# Fitting a nanobody to the strands of an arrestin-like domain

A surface built from β-strands poses a mixed chemical problem. Backbone groups need hydrogen-bond partners, nonpolar side chains need cover, and opposite charges can sit side by side, so a group that suits one neighbor may repel the next. Here that surface belonged to an arrestin-like N-terminal domain-containing protein from a Planctomycetota bacterium, and the binder was a nanobody. All structures were modeled, and every statement about binding is a prediction from those models, not a measurement.

Target sequence: MIPGITLTDGLTAFAPGDYLTGSISWSSSERPAWLELRLFWYTEGKGTQDIGVAIRERFTDPGHHGEKTFNLKAPSHPLSCSGRLVSIRWALELVSSDDQPVVKVDVVIAPGARETVLGHVE

Starting nanobody: QVQLVETGGGLVQPGGSLKLSCAASGSDFTRYSVGWYRQAPGKQRELVATMNDEGSWISEDSVKGRFTISRDNAKNTVYLQMNSLKPEDTAVYYCNAASLYSPGEDYWGQGTQVTVSS

Numbering runs sequentially along each chain rather than following an antibody convention.

At the start, the binder's CDR2 lay along target residues Lys68 to Lys73, with backbone hydrogen bonds from its Trp57 and Ser59. CDR1, CDR3 and framework Tyr37 met a second stretch of the target, Arg56 to Thr60. Each step altered the incumbent, the leading design at that point, and was compared with it. Changed residues always belong to the binder.

## 1. Positions 98, 99 and 104

Isoleucine in place of Ala98, asparagine in place of Ser99 and glutamate in place of Gly104 were together predicted to be beneficial. Ile98 rested against target Arg58, which alanine had only grazed. Asn99 kept the backbone hydrogen bond to that arginine, while Glu104 made no lasting contact, where glycine had brushed target Trp34. Arginine's hydrocarbon stem can suit a nonpolar partner, but no single change can be credited. This design became the incumbent.

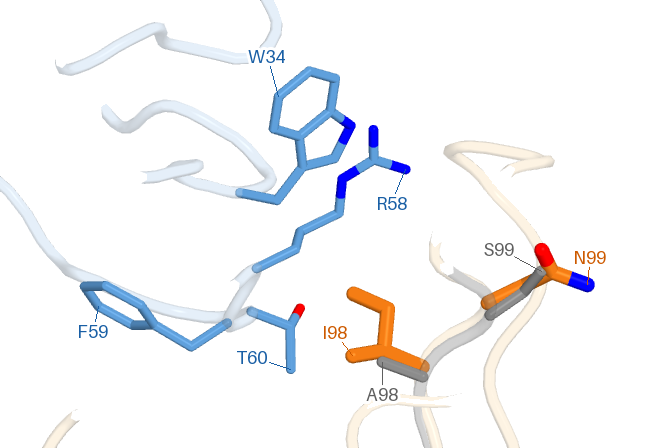
Ile98 and Asn99 near target Trp34, Arg58, Phe59 and Thr60, with old side chains in gray, new ones in orange and target residues in blue. Each close-up shows one of several predicted models, with close polar atoms joined by dashes; the discussion ignores those that don't recur across predictions.

## 2. Positions 56, 57 and 58

Aspartate in place of Ser56, tyrosine in place of Trp57 and arginine in place of Ile58 were predicted to weaken binding greatly. The variant could not be placed reliably on the target. Ser56 had touched target Leu72 and hydrogen-bonded to the Lys73 backbone; Trp57 had covered target Thr69 to Asn71; Ile58 had met target Leu37, Glu57, Phe59 and Lys68. Adding charges to this closely fitted segment may have been costly, though the three effects were inseparable.

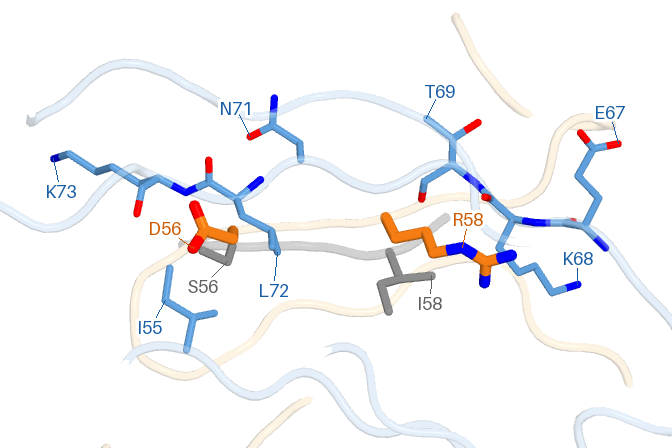
Arg58 and Asp56, laid onto the incumbent's pose, near target Ile55, Lys68, Thr69, Leu72 and Lys73.

## 3. Position 96

Aspartate in place of Asn96 was predicted to be harmful. Asparagine's faint contact with target Thr60 disappeared. Elsewhere, binder Asn52, Ile58 and Leu100 lost packing against target Glu57, Phe59 and Arg56, respectively, while binder Tyr37 and Pro103 picked up the latter two. An unpaired charge may have been unfavorable, but these contacts offered no clear cause.

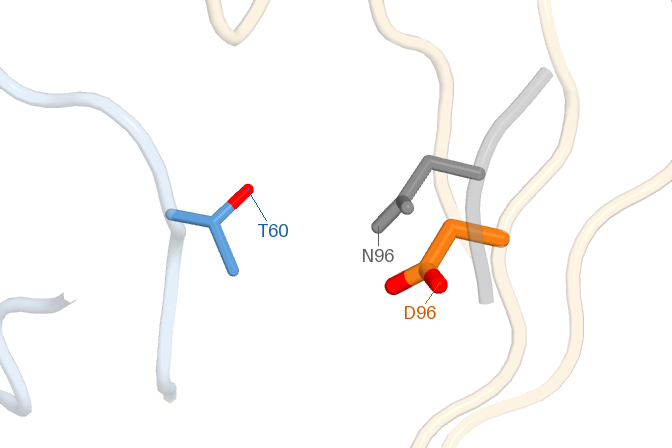
Aspartate in place of Asn96, with target Thr60.

## 4. Position 33

Proline in place of Ser33, in CDR1, was predicted to be strongly deleterious. Serine had hydrogen-bonded to target Glu57, whereas proline found no stable partner. Binder Tyr37 and Trp108 also lost packing against target Thr60. Proline cannot donate a hydrogen bond and restricts the backbone, and either property could have contributed.

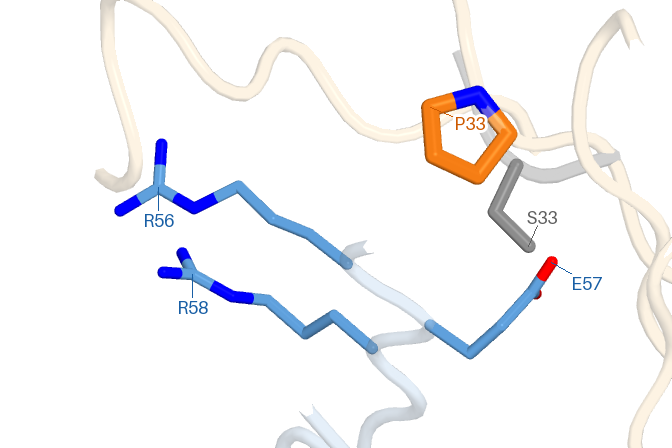
Proline in place of Ser33, beside target Arg56, Glu57 and Arg58.

## 5. Position 33

With arginine in place of Ser33, binding was predicted to weaken sharply. Yet Arg33 formed a salt bridge with target Glu57 and a hydrogen bond to the target's Arg58 backbone. Meanwhile, binder Asn52 lost its contacts with Glu57, and binder Tyr37 traded packing against target Thr60 for a hydrogen bond. These exchanges did not readily explain the penalty. Taken with proline, the result suggested that the position favored serine's small hydroxyl.

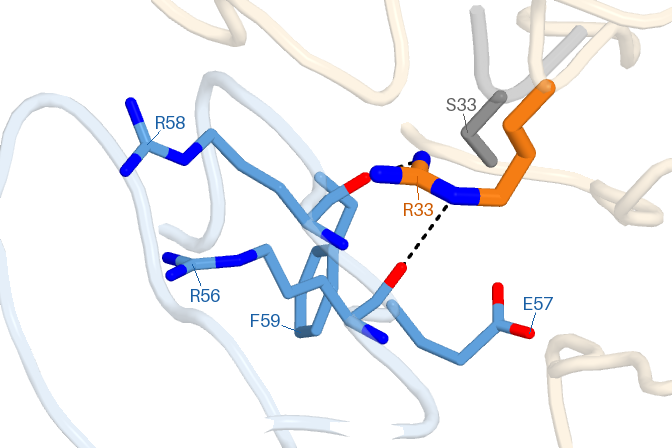
Arginine in place of Ser33, with target Arg56 through Phe59.

## 6. Position 58

Valine in place of Ile58 was predicted to be very harmful. Valine still reached target Glu57 and Lys68, but no longer Leu37 or Phe59. Binder Thr50 gained packing against Glu57, while binder Asn52 and Leu100 lost packing. Being one carbon shorter, valine probably left the target's hydrophobic patch underfilled.

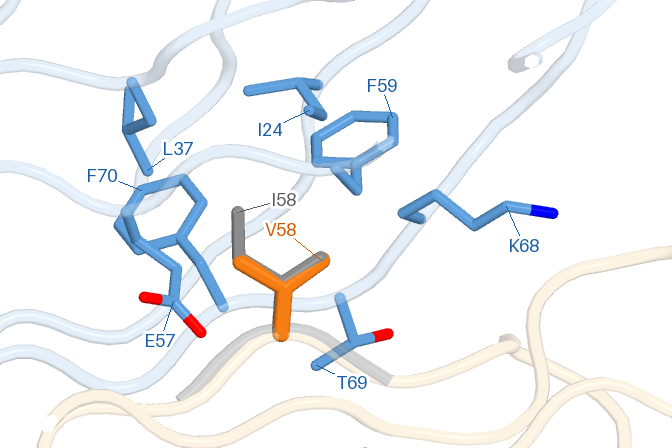
Valine in place of Ile58, among target Leu37, Glu57, Phe59, Lys68 and Phe70.

## 7. Position 56

Valine in place of Ser56 was predicted to weaken binding severely. No dependable arrangement of the complex emerged. Valine is nonpolar, like the neighboring target Leu72, but cannot reproduce serine's hydrogen bond to the target's Lys73 backbone. Either the missing hydroxyl or the added branching could have been responsible.

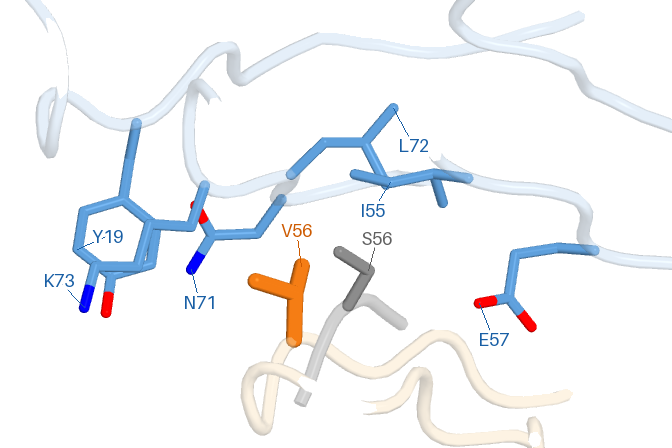
Valine in place of Ser56, near target Ile55, Asn71, Leu72 and Lys73.

## 8. Positions 51, 55 and 102

Tyrosine in place of Met51, serine in place of Gly55 and tyrosine in place of Ser102 were predicted to be highly deleterious as a set. The binder's position became uncertain. Met51 had only skimmed target Glu57, Ser102 had skimmed target Arg58, and Gly55 had no persistent partner. Lost contacts therefore explained little; the larger residues may have distorted the loops.

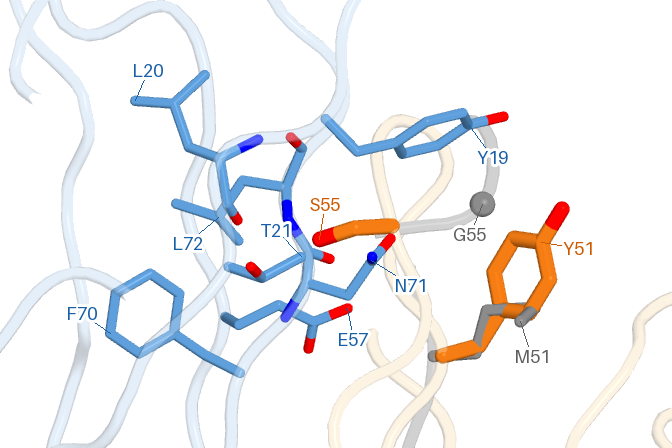
Ser55 and Tyr51, laid onto the incumbent's pose, near target Tyr19, Glu57, Phe70 and Asn71.

## 9. Position 50

Lysine in place of Thr50 was predicted to strengthen binding. Threonine had made only glancing contact with target Glu57 to Phe59. Lysine formed a salt bridge with Glu57 and a hydrogen bond to the target's Arg58 backbone. Binder Asn52 released Glu57, and binder Tyr37 exchanged packing for a hydrogen bond at target Thr60.

Arg33 had produced much the same pattern in step 5, with the opposite outcome. The likely distinction was that Lys50 replaced a marginal contact and left Ser33 in place. This design became the incumbent.

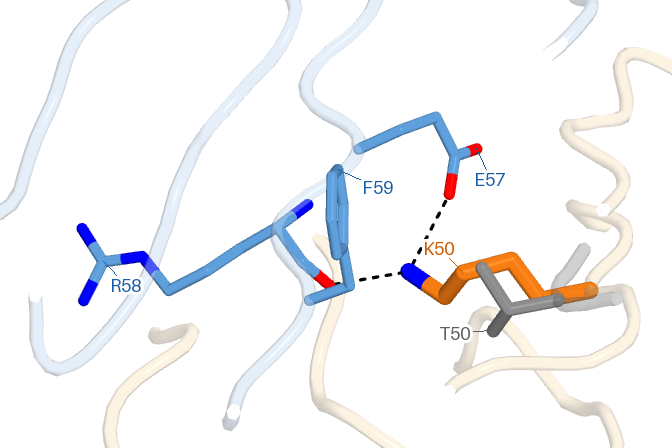
Lysine in place of Thr50, facing target Glu57, Arg58 and Phe59.

## 10. Position 56

Alanine in place of Ser56 was predicted to be severely harmful, and the model gave no trustworthy binding geometry. Alanine is serine without its hydroxyl, so excess bulk could not be the explanation. Together with valine, it pointed to the hydroxyl, and presumably its bond to the target's Lys73 backbone, as the important feature.

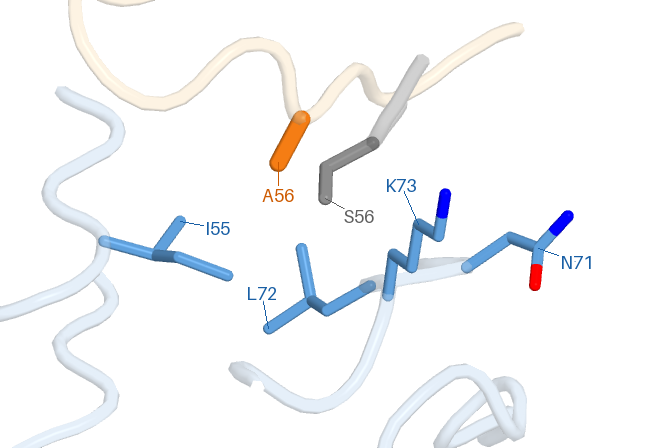
Alanine in place of Ser56, near target Ile55, Asn71, Leu72 and Lys73.

## 11. Positions 56, 58 and 59

Arginine in place of Ser56, tyrosine in place of Ile58 and lysine in place of Ser59 were predicted to weaken binding greatly. The complex was again unresolved. The changes removed the hydroxyl at 56, put a ring where isoleucine had met target Leu37, and added charge where Ser59 had paired with the target's Thr69 backbone. Losing Ser56 might have sufficed, so the other changes could not be judged.

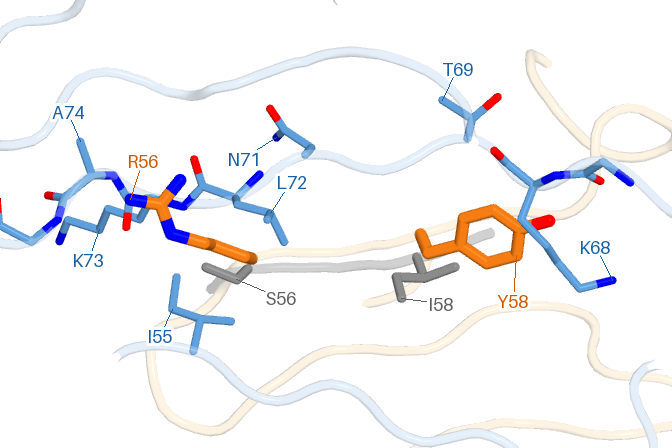
Arg56 and Tyr58, laid onto the incumbent's pose, near target Ile55, Lys68, Thr69, Leu72 and Lys73.

## 12. Position 103

Arginine in place of Pro103, in CDR3, was predicted to be deleterious. Like proline, it lay against target Arg56 and Arg58, but it brought positive charge close to both and to target Arg38. Repulsion was the likely cost. Binder Ile58 also traded contact with target Leu37 and Glu57 for Phe59.

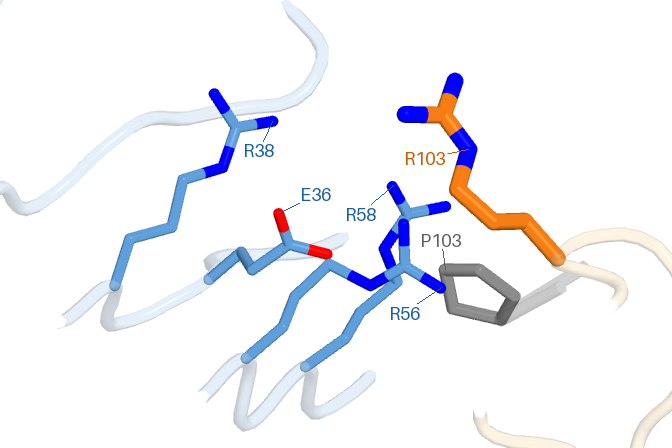
Arginine in place of Pro103, among target Glu36, Arg38, Arg56 and Arg58.

## 13. Positions 55, 56 and 59

Lysine in place of Gly55, isoleucine in place of Ser56 and methionine in place of Ser59 were predicted to be very harmful together. Lys55, like glycine, only grazed target Asn71, and Met59 kept the backbone pairing with target Thr69. Ile56 nestled against target Ile55, Glu57 and Leu72 but lost the hydrogen bond to Lys73, while binder Ile58 regained target Phe59. The extra packing apparently did not compensate, although blame could not be assigned to one change.

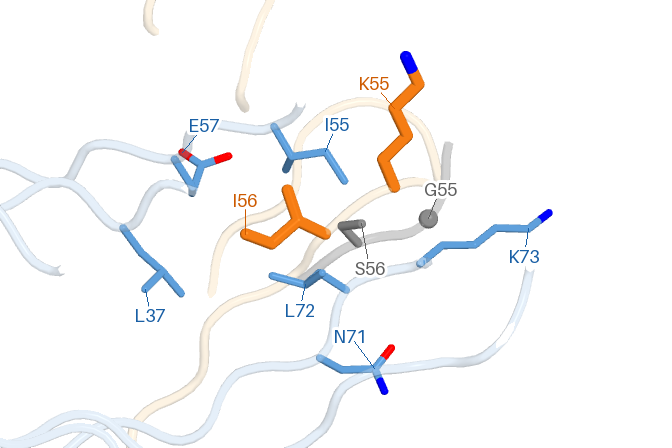
Ile56 and Lys55, near target Ile55, Glu57, Asn71, Leu72 and Lys73.

## 14. Positions 33, 100 and 103

Lysine in place of Ser33, arginine in place of Leu100 and tryptophan in place of Pro103 were predicted to weaken binding drastically. No convincing placement was found. The variant gave up serine's hydrogen bond to target Glu57, put a positive charge where leucine had brushed target Arg56, and enlarged the residue against target Arg56 and Arg58. Any of these could have contributed.

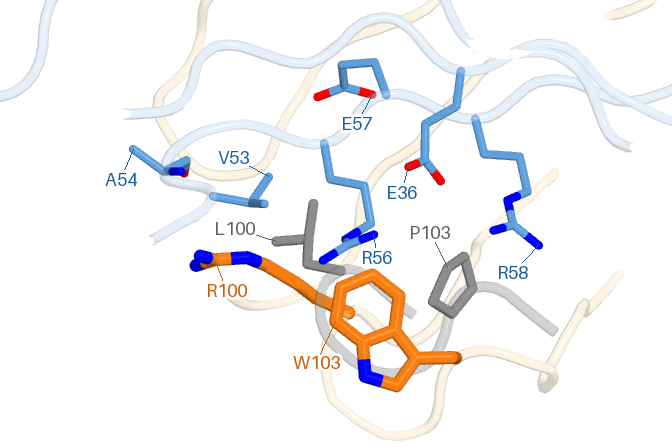
Trp103 and Arg100, laid onto the incumbent's pose, near target Glu36, Arg56, Glu57 and Arg58.

## 15. Position 106

Glutamate in place of Asp106 was predicted to be helpful. Aspartate had no lasting target contact, whereas glutamate lay against target Thr60 and hydrogen-bonded to it. Binder Tyr37 also recovered its packing there. With charge unchanged, the gain probably came from the reach of the extra methylene. This design became the incumbent.

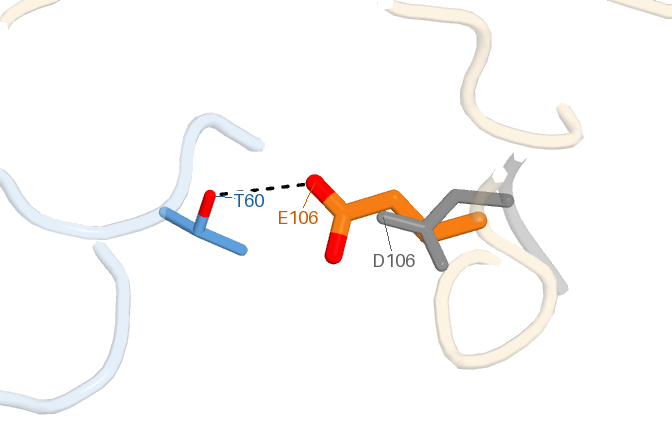
Glutamate in place of Asp106, with target Thr60.

## 16. Position 101

Leucine in place of Tyr101 was predicted to be neutral. Neither side chain engaged the target consistently, which plausibly explained the indifference. The incumbent was retained.

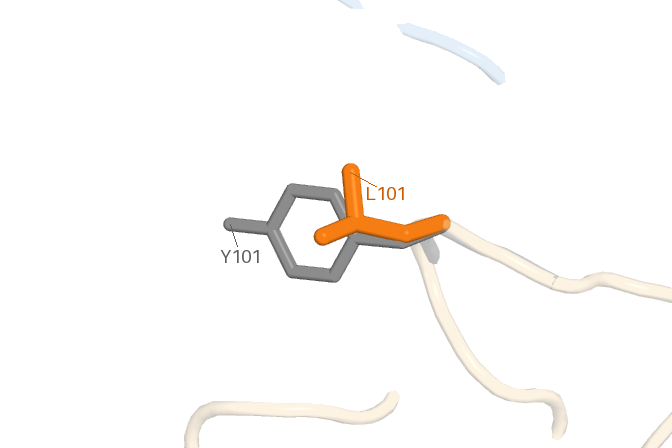
Leucine in place of Tyr101, with no target residue close enough to be drawn.

## The resulting design

The best design came from step 15 and carried Lys50, Ile98, Asn99, Glu104 and Glu106. It was predicted to bind far more strongly than the starting nanobody, with a confidently modeled interface.

Final nanobody: QVQLVETGGGLVQPGGSLKLSCAASGSDFTRYSVGWYRQAPGKQRELVAKMNDEGSWISEDSVKGRFTISRDNAKNTVYLQMNSLKPEDTAVYYCNAINLYSPEEEYWGQGTQVTVSS

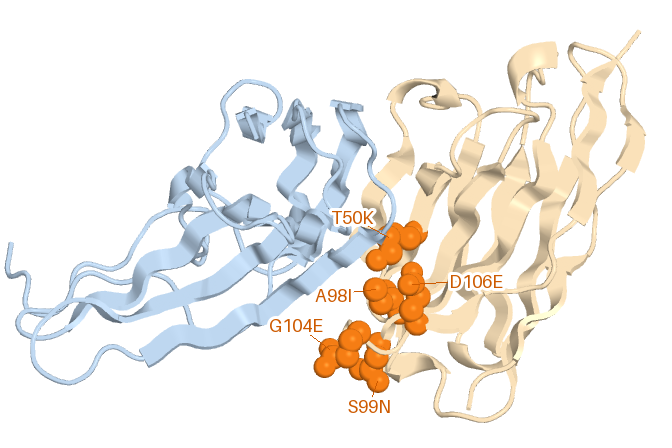
The whole final complex, with the target in pale blue, the binder in pale orange and side chains that differ from the start as orange spheres.

## What this target wants from a binder

Along target Lys68 to Lys73, the predictions favored a closely fitted CDR2: serine's hydroxyl at binder position 56, a full-length isoleucine at 58 to reach target Leu37, and backbone pairing through Trp57 and Ser59. Framework contacts supported this in the model, including salt bridges from binder Glu60 to target Lys68 and from binder Arg45 to target Asp61, though these were never varied.

Along target Arg56 to Thr60, the predictions favored serine at binder position 33 and lysine at 50 for target Glu57, and glutamate at 106, alongside binder Tyr37, for target Thr60. The target's arginines were covered by the binder's nonpolar Pro103 and Ile98, although Ile98 was never tested alone.

The predictions argued against replacing binder Ser33 or Ser56, shortening Ile58, placing aspartate at 96, or bringing positive charge to 103. They favored lengthening side chains that fell just short of a partner while preserving the serine hydrogen bonds already in place.